# A nanobody against a helix-turn-helix regulator

A helical phenylalanine offered the binder two things to hold: an aromatic ring for packing and a backbone for hydrogen bonding. It belonged to the target, a helix-turn-helix transcriptional regulator from Pseudomonadota, possibly represented here by a single domain. All structures and outcomes below were computed, and none was measured.

Target sequence: MHLSTSQTRALRDVMRLMADATDADALREQLALPMLDLMGADTYVSFVWNGTQQRFERVKSINISQDNLRAWDEHYRFVDPLTFPMMERRRPTVATQILRQPELMRTEFFNDFLQRDRMYWGVNVYAYAGDECVGDLRIWRQHHRGNFDSNEIEVLRMVEPALAAALARLRWQSHLAPPPAEDERAEDLLQRHARLSQREAEVAWLVACGCPDKLIAQRLSVGHPTVRFHLANAFRKFQTDNRAQLAARVQSVLDAHRRESGAAVRVQQPH

Starting nanobody (VHH) sequence: QVQLQESGGGLVQPGGSLRLSCAASGTIINIPYMGWYRQAPGKERELVASINLGDITIYAESVEGRFTISRDNVKNTLYLQMNSLKPEDTAMYYCRDMMSGSWGQGTQVTVSS

Predicted complex (target, then binder):
Amino acid sequence: MHLSTSQTRALRDVMRLMADATDADALREQLALPMLDLMGADTYVSFVWNGTQQRFERVKSINISQDNLRAWDEHYRFVDPLTFPMMERRRPTVATQILRQPELMRTEFFNDFLQRDRMYWGVNVYAYAGDECVGDLRIWRQHHRGNFDSNEIEVLRMVEPALAAALARLRWQSHLAPPPAEDERAEDLLQRHARLSQREAEVAWLVACGCPDKLIAQRLSVGHPTVRFHLANAFRKFQTDNRAQLAARVQSVLDAHRRESGAAVRVQQPH
Amino acid sequence: QVQLQESGGGLVQPGGSLRLSCAASGTIINIPYMGWYRQAPGKERELVASINLGDITIYAESVEGRFTISRDNVKNTLYLQMNSLKPEDTAMYYCRDMMSGSWGQGTQVTVSS
């Protein structure tokens, strides 16, 4: 393993940040620029996994647009071929270890999400405290930089244990806050908020997830006209005119609920 | 909560085939990311194959070309077609909803001469 003088300095800075950190969210934000320098990369994304809500939240990022992050959370995370297989490996993983680059480039995930912010070569690290993922680093290069090699993987293998230890320590230090109450399912919240029927809430949720009517009909085991019937009722109850407006209203309700319940606000955190 | 029930395991000779099924039921209608895992005695549980909402499939190197993951969204059922089975494929096979983290109870596959 060979490190340049600048990489050695960046590694020292990363390690010092982790040792001195007093807040997990601040640490993930402060790591962004040193990690990009260390890895010779362009885009940084860091989430925390919420297993109860089945969502990644509390994003910290560099060089990815707010609109693209929202699109990932609302749609592309369901067709993302990389995140969950990488997460299960429990070690630094280059995207090409999961899918060869030509195969990745044929997916809507690459063409409609990754390309929008010029994310071409990627590597992820998921930090664990026991069986719980306590944070991640997702680092992407533009095409011209070339893929990550074994040298960069070895650097991340040095960083990963320290990151996991730091985030676990900081999680323990924050344990004085009461555990959040078990979060309600999105469909149940929508039923209460807009007085939707169970089927209307299920349709509204799937629309907000980007599901087309045919897939909704298949998943709910109903006919296509039945989906349109429930969708029309959801439009009326949310006072919306189309699918895009309904999806936006549903997301607004869910985001407002997260803020009121003390759950982390998903979306861009200013630096 | 999703309920997962595997079936299709059994005893087979090397070179044989099996098809595993995983029926998903409960109040969850949408399972966008599913996987098959296996655990051999004394080893850690490993991902064998996964499939997402867009039908993009991922395979472990040890099974690529021999195993095929698929699903039927109407029946809400996940499949693993296992061909050219080897003694090394002997394991308990589990279905997983990779989003919620829910597991099935498993089905045993034994490959022996």

Both chains were numbered sequentially, without an antibody numbering scheme. The phenylalanine was target Phe78, initially contacted by all three binder loops, CDR1 to CDR3. Nearby, binder Arg96 formed a salt bridge with target Glu88. Each candidate was made from the running best and compared with it.

## CDR2 and CDR3 around target Phe78

Following I58V, the complex was predicted to be much more stable. In CDR2, Ile58 had packed against target Ile98 and Leu99. Valine, one carbon smaller, kept Ile98 and exchanged Leu99 for Pro81. Binder Glu64 also gained a salt bridge to target Arg100, although binder Ser100 lost its hydrogen bond to target Gln54. The smaller side chain may have let the loop settle closer. This became the running best.

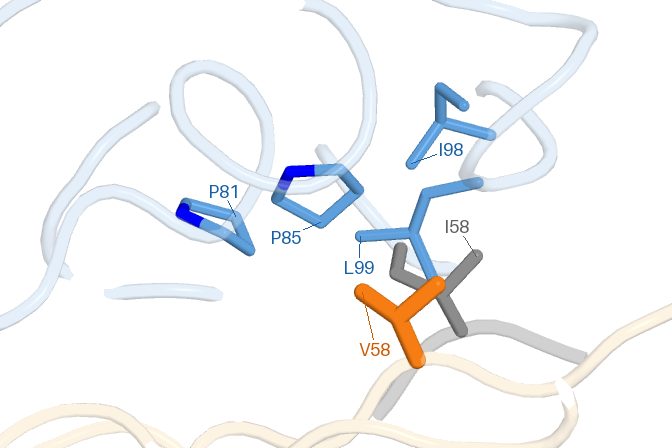
I58V beside target Pro81, Ile98 and Leu99, with the old side chain gray, the new one orange and target residues blue. These views use one predicted model apiece and draw its polar contacts as dashes; the description keeps to bonds found in a majority of the models.

M99Q substantially underperformed the running best in the predictions. Met99 in CDR3 had rested against target Gln54 and Phe84. Glutamine kept both contacts and added a hydrogen bond to Gln54, but binder Tyr33 lost target Pro85 and binder Asn52 lost Phe78. The new bond probably did not repay the cost of placing a polar amide against an aromatic ring. Methionine stayed.

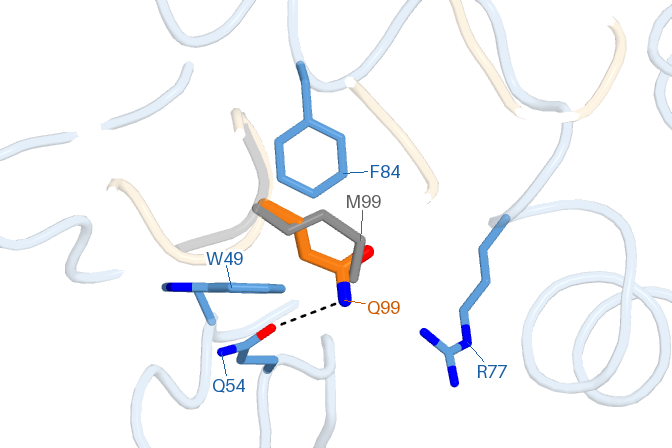
M99Q with target Trp49, Gln54, Arg77 and Phe84.

L53Y seemed to hurt predicted binding. Leu53 in CDR2 had packed on target Phe78, and their backbones shared a hydrogen bond. Tyrosine preserved both interactions and reached target Val79, but the binder shifted, and its Asn52 and Ile56 lost packing on Phe78 and Val79, respectively. The larger ring apparently fitted at its neighbors' expense and was rejected.

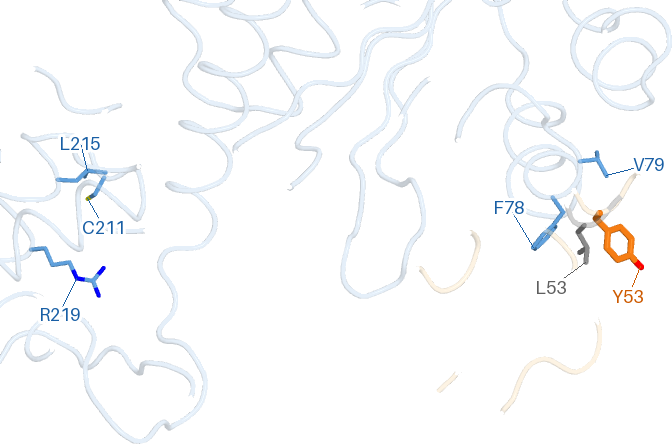
L53Y with target Phe78, Val79 and Arg219.

Once L53I was in the sequence, expected affinity was far lower. No reliable binding arrangement emerged, so isoleucine's contacts were unknown. It matches leucine in size but branches closer to the main chain, which may have disturbed the backbone pairing with target Phe78. Leucine was retained.

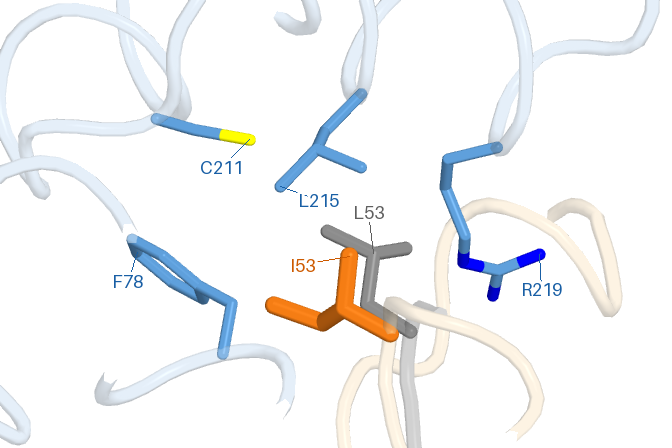
L53I with target Phe78, Leu215 and Arg219.

S100L left the binder about on par with the running best in predicted binding. At this CDR3 position, serine and leucine alike only grazed target Gln54. The binder moved, gaining some packing and losing some, but the added hydrophobic bulk apparently found little to cover. The mutation was not kept.

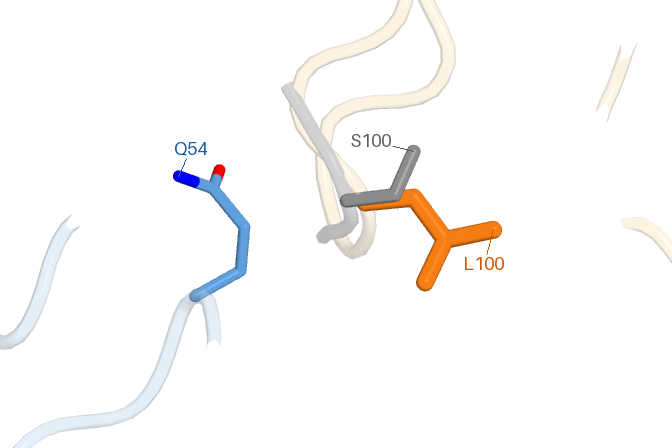
S100L near target Gln54.

Once N52K+L53W was made, the modelled interaction was severely undermined. Binder Asn52 had hydrogen-bonded to the backbone of target Val79, while Leu53 paired with Phe78. The candidate could not be placed with confidence and was dropped. A long, charged lysine and a bulky tryptophan could each have disrupted this close fit, but their effects were not separable.

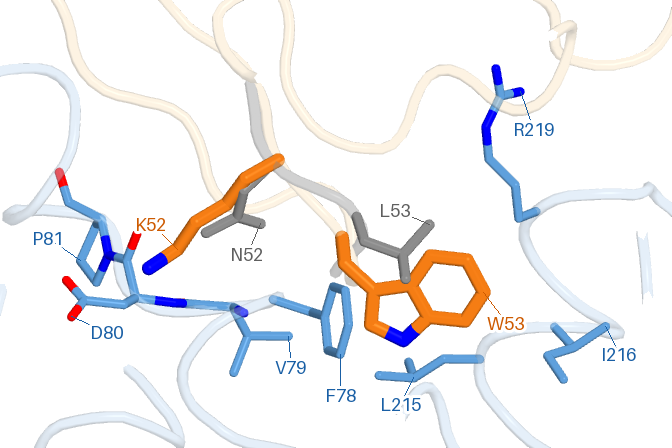
N52K+L53W with target Phe78, Val79, Asp80 and Pro81.

## CDR1 and the surface around target Pro85

Following I29D+V58M, the computed complex was much less stable. Ile29 in CDR1 had made no consistent target contact, whereas Val58 sat against target Pro81 and Ile98. The new binding geometry was uncertain. Aspartate might have unsettled CDR1, or methionine might have crowded the hydrophobic patch. Neither was retained.

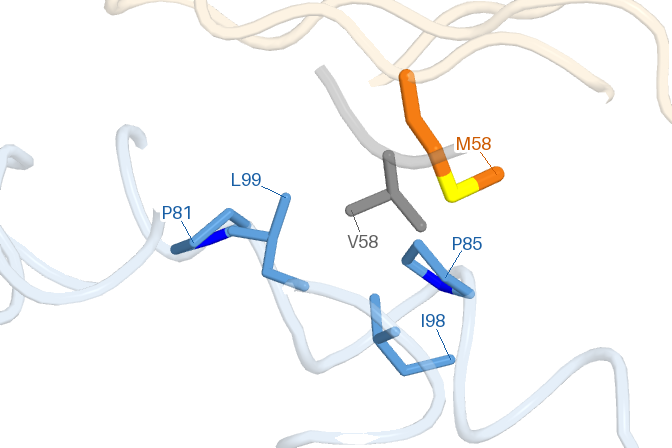
V58M with target Pro81, Pro85, Ile98 and Leu99.

G26A underperformed the running best in the model, although neither residue at this CDR1 position steadily touched the target. Among other rearrangements, binder Leu53 lost its backbone bond to target Phe78. Glycine permits backbone angles that alanine disfavors, so an indirect effect on loop shape was plausible. Glycine stayed.

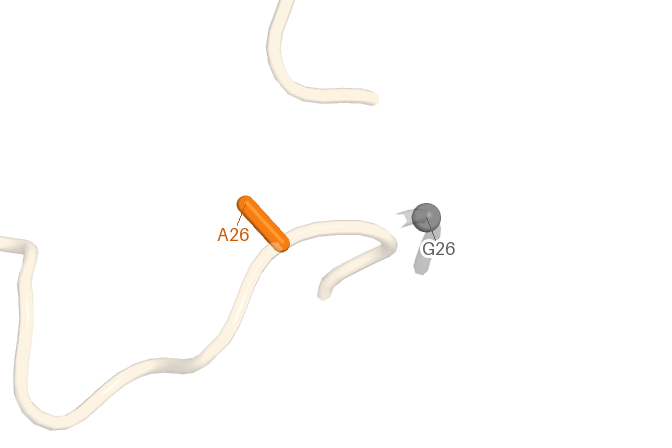
G26A, with no target residue near enough to be drawn.

N30P+M99Q appeared to hurt predicted binding badly and was discarded. Asn30 in CDR1 had no lasting target contact by this stage, and Met99 had lain against target Gln54 and Phe84. No dependable arrangement was found. Proline may have constrained the loop, but M99Q alone had already fared poorly on this background.

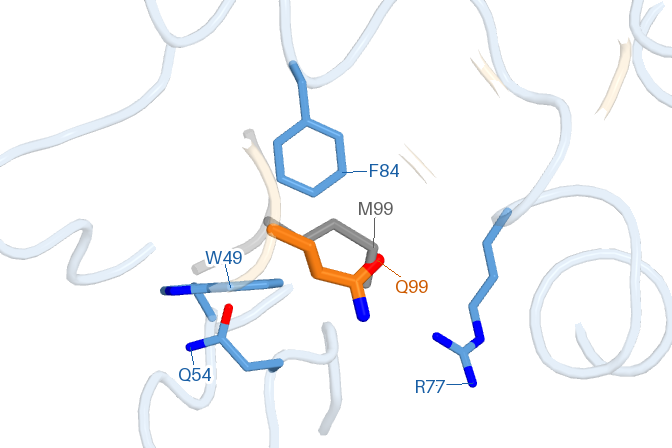
M99Q near target Trp49, Gln54, Arg77 and Phe84.

With S50R in the sequence, predicted affinity fell sharply. Ser50 in CDR2 had only brushed target Pro85, and the arginine candidate had no convincing placement. A light contact need not mean spare room: the long, charged side chain probably could not fit there. Serine was kept.

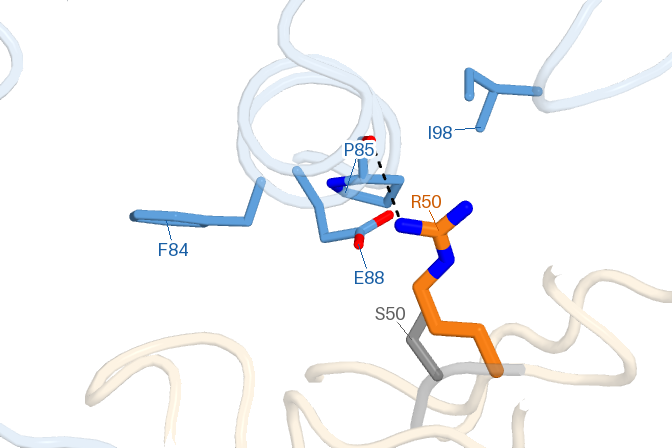
S50R with target Phe84, Pro85, Glu88 and Ile98.

For predicted binding, Y33H made the binder far superior to the running best. Tyr33 in CDR1 had hydrogen-bonded to the backbone of target Asp80 and Pro81 and packed on Asp80, Phe84 and Pro85. The binder shifted, and histidine instead bonded to the backbone of target Arg77 while packing against Phe78 and Phe84. Binder Val58 also reached target Leu99. A smaller ring that could still hydrogen-bond apparently suited the two phenylalanines better. This became the running best.

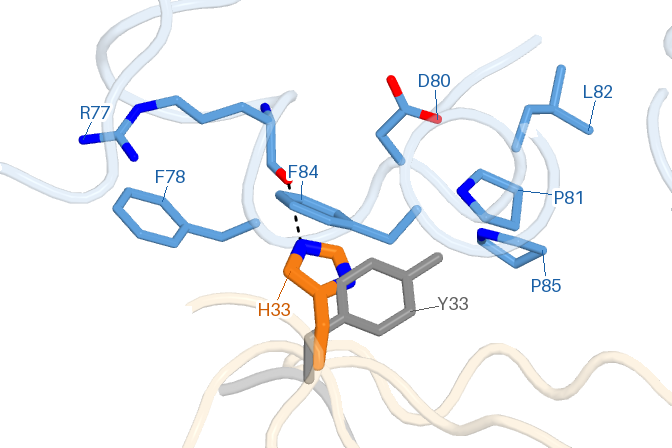
Y33H with target Arg77, Phe78, Asp80, Pro81, Phe84 and Pro85.

## The loops facing target Val79 and Phe84

Once G54D+M99Q was made, the modelled interaction was roughly preserved. Gly54 in CDR2 had hardly touched target Phe78 and Val79. Aspartate packed on Val79, though it approached the like-charged target Glu108. Binder Gln99 kept methionine's contact with target Phe84 and exchanged packing on target Gln54 for a bond to its backbone. Aspartate may have offset a penalty from glutamine, or His33 and the shifted binder may have lessened that penalty. The pair was not adopted.

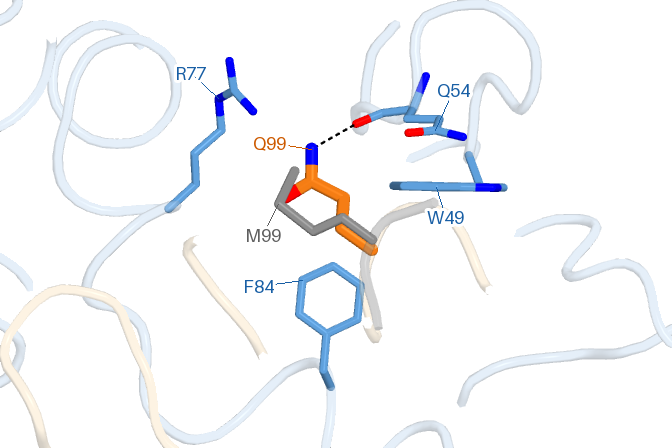
M99Q beside target Trp49, Gln54, Arg77 and Phe84.

Following M98W, the complex was expected to be far less stable. Met98 in CDR3 had packed against target Phe84 and Pro85, and its replacement left the binder's position unresolved. A rigid indole was probably too bulky for a space that flexible methionine could follow. Methionine remained.

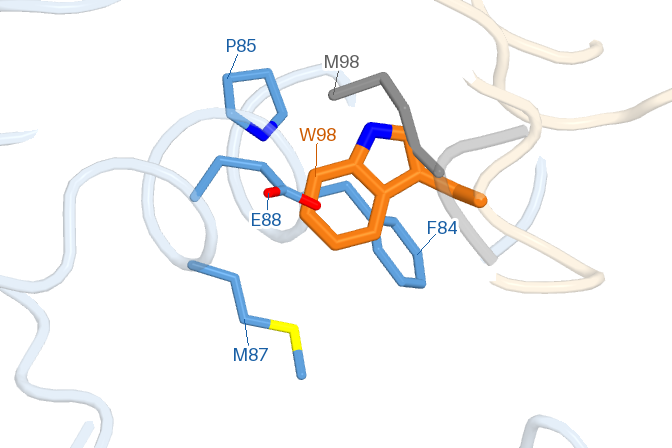
M98W with target Phe84, Pro85, Met87 and Glu88.

G54D+T57P outperformed the running best in the predictions. Binder Asp54 again packed on target Val79 near Glu108, while Pro57 in CDR2, like threonine before it, scarcely touched target Leu99. Binder Leu47, Val58 and Met99 gained packing on target Glu88, Pro85 and Phe78, respectively, though some other packing was lost. Proline may have stiffened the loop in a useful shape, but neither mutation was tested alone. Both entered the running best.

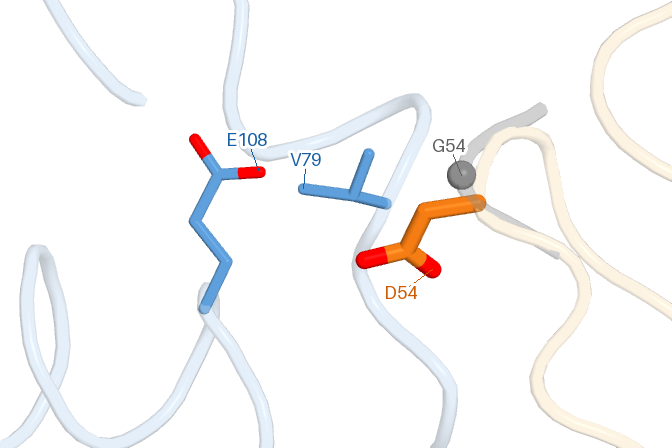
G54D with target Val79 and Glu108.

N52V seemed very harmful to predicted binding. Asn52 in CDR2 had packed on target Val79 and hydrogen-bonded to its backbone, which valine's side chain cannot do. No trustworthy arrangement emerged, suggesting that the compact polar amide helped position the loop. Asparagine stayed.

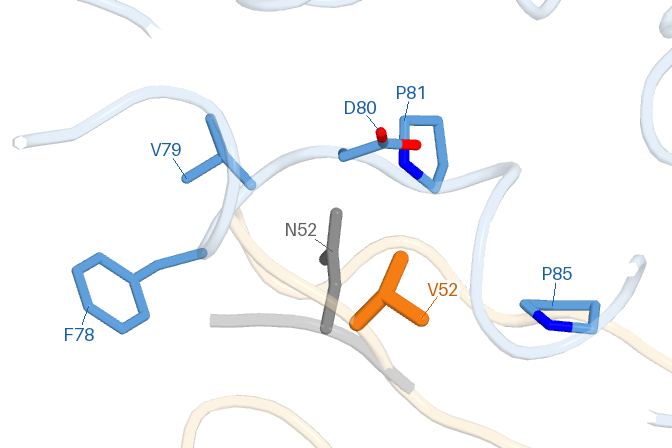
N52V with target Phe78, Val79, Asp80 and Pro81.

Once N52V+M99Q was in the sequence, computed affinity was much lower. Besides removing Asn52, the pair replaced a methionine that now touched target Gln54, Phe78 and Phe84. The binder could not be reliably positioned, as with N52V alone, so glutamine's share was unclear. Both were rejected.

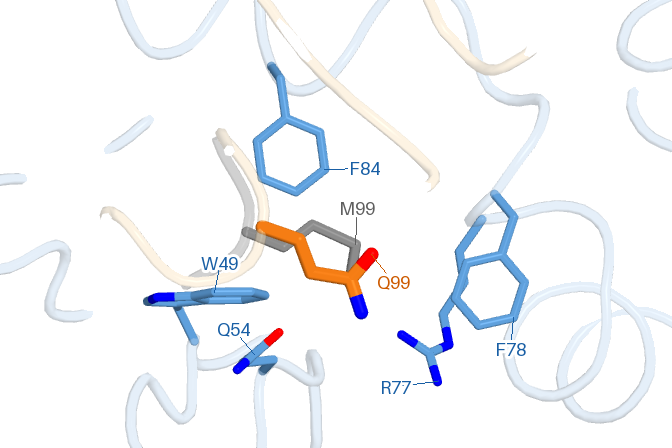
M99Q with target Gln54, Arg77, Phe78 and Phe84.

N52V+I56T made the binder far inferior to the running best in predicted binding. Ile56 in CDR2 had covered target Pro81 and Thr107, and threonine was smaller and more polar. The placement was again uncertain. Losing Asn52 could have explained this by itself, so little was learned about position 56. The pair was dropped.

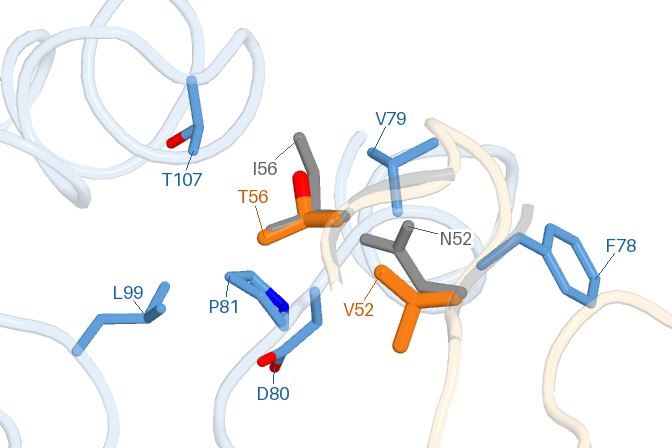
N52V+I56T with target Phe78, Val79, Pro81 and Thr107.

## What the target wanted

The best design overall carried Y33H+G54D+T57P+I58V. It was predicted to bind far better than the start, with a confidently modelled interface.

Final sequence: QVQLQESGGGLVQPGGSLRLSCAASGTIINIPHMGWYRQAPGKERELVASINLDDIPVYAESVEGRFTISRDNVKNTLYLQMNSLKPEDTAMYYCRDMMSGSWGQGTQVTVSS

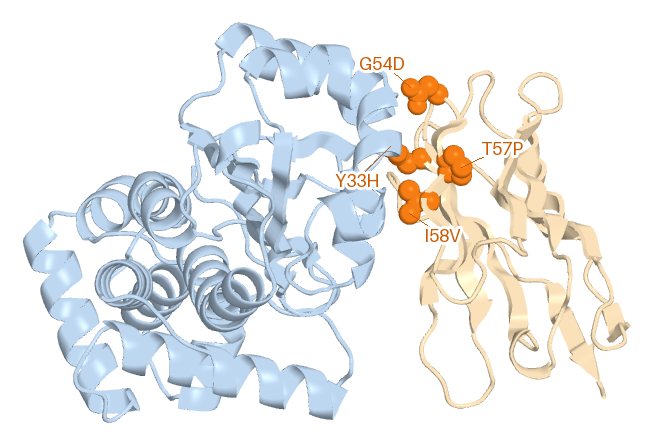
The final complex, with the target pale blue, the binder pale orange and the side chains that differ from the start as orange spheres.

The predictions favored modestly sized side chains that combined packing with hydrogen bonds to the target's backbone. Binder His33 bonded to target Arg77 and packed on Phe78 and Phe84, binder Leu53 paired with Phe78, and binder Asn52 supplied an amide for Val79.

Around that core, they favored a small hydrophobic Val58 against target Pro85, Ile98 and Leu99, and flexible methionines at binder positions 98 and 99 against target Phe84. Asp54 and Pro57 were supported only as a pair. Salt bridges from binder Arg96 to target Glu88 and binder Glu64 to target Arg100 completed the interface, though neither was tested by mutation.

The predictions argued against extra bulk at binder positions 50, 53 and 98, branching near the backbone at 53, and replacing Asn52 or Gly26. Glutamine at 99 never featured in an improvement, even when it added a hydrogen bond.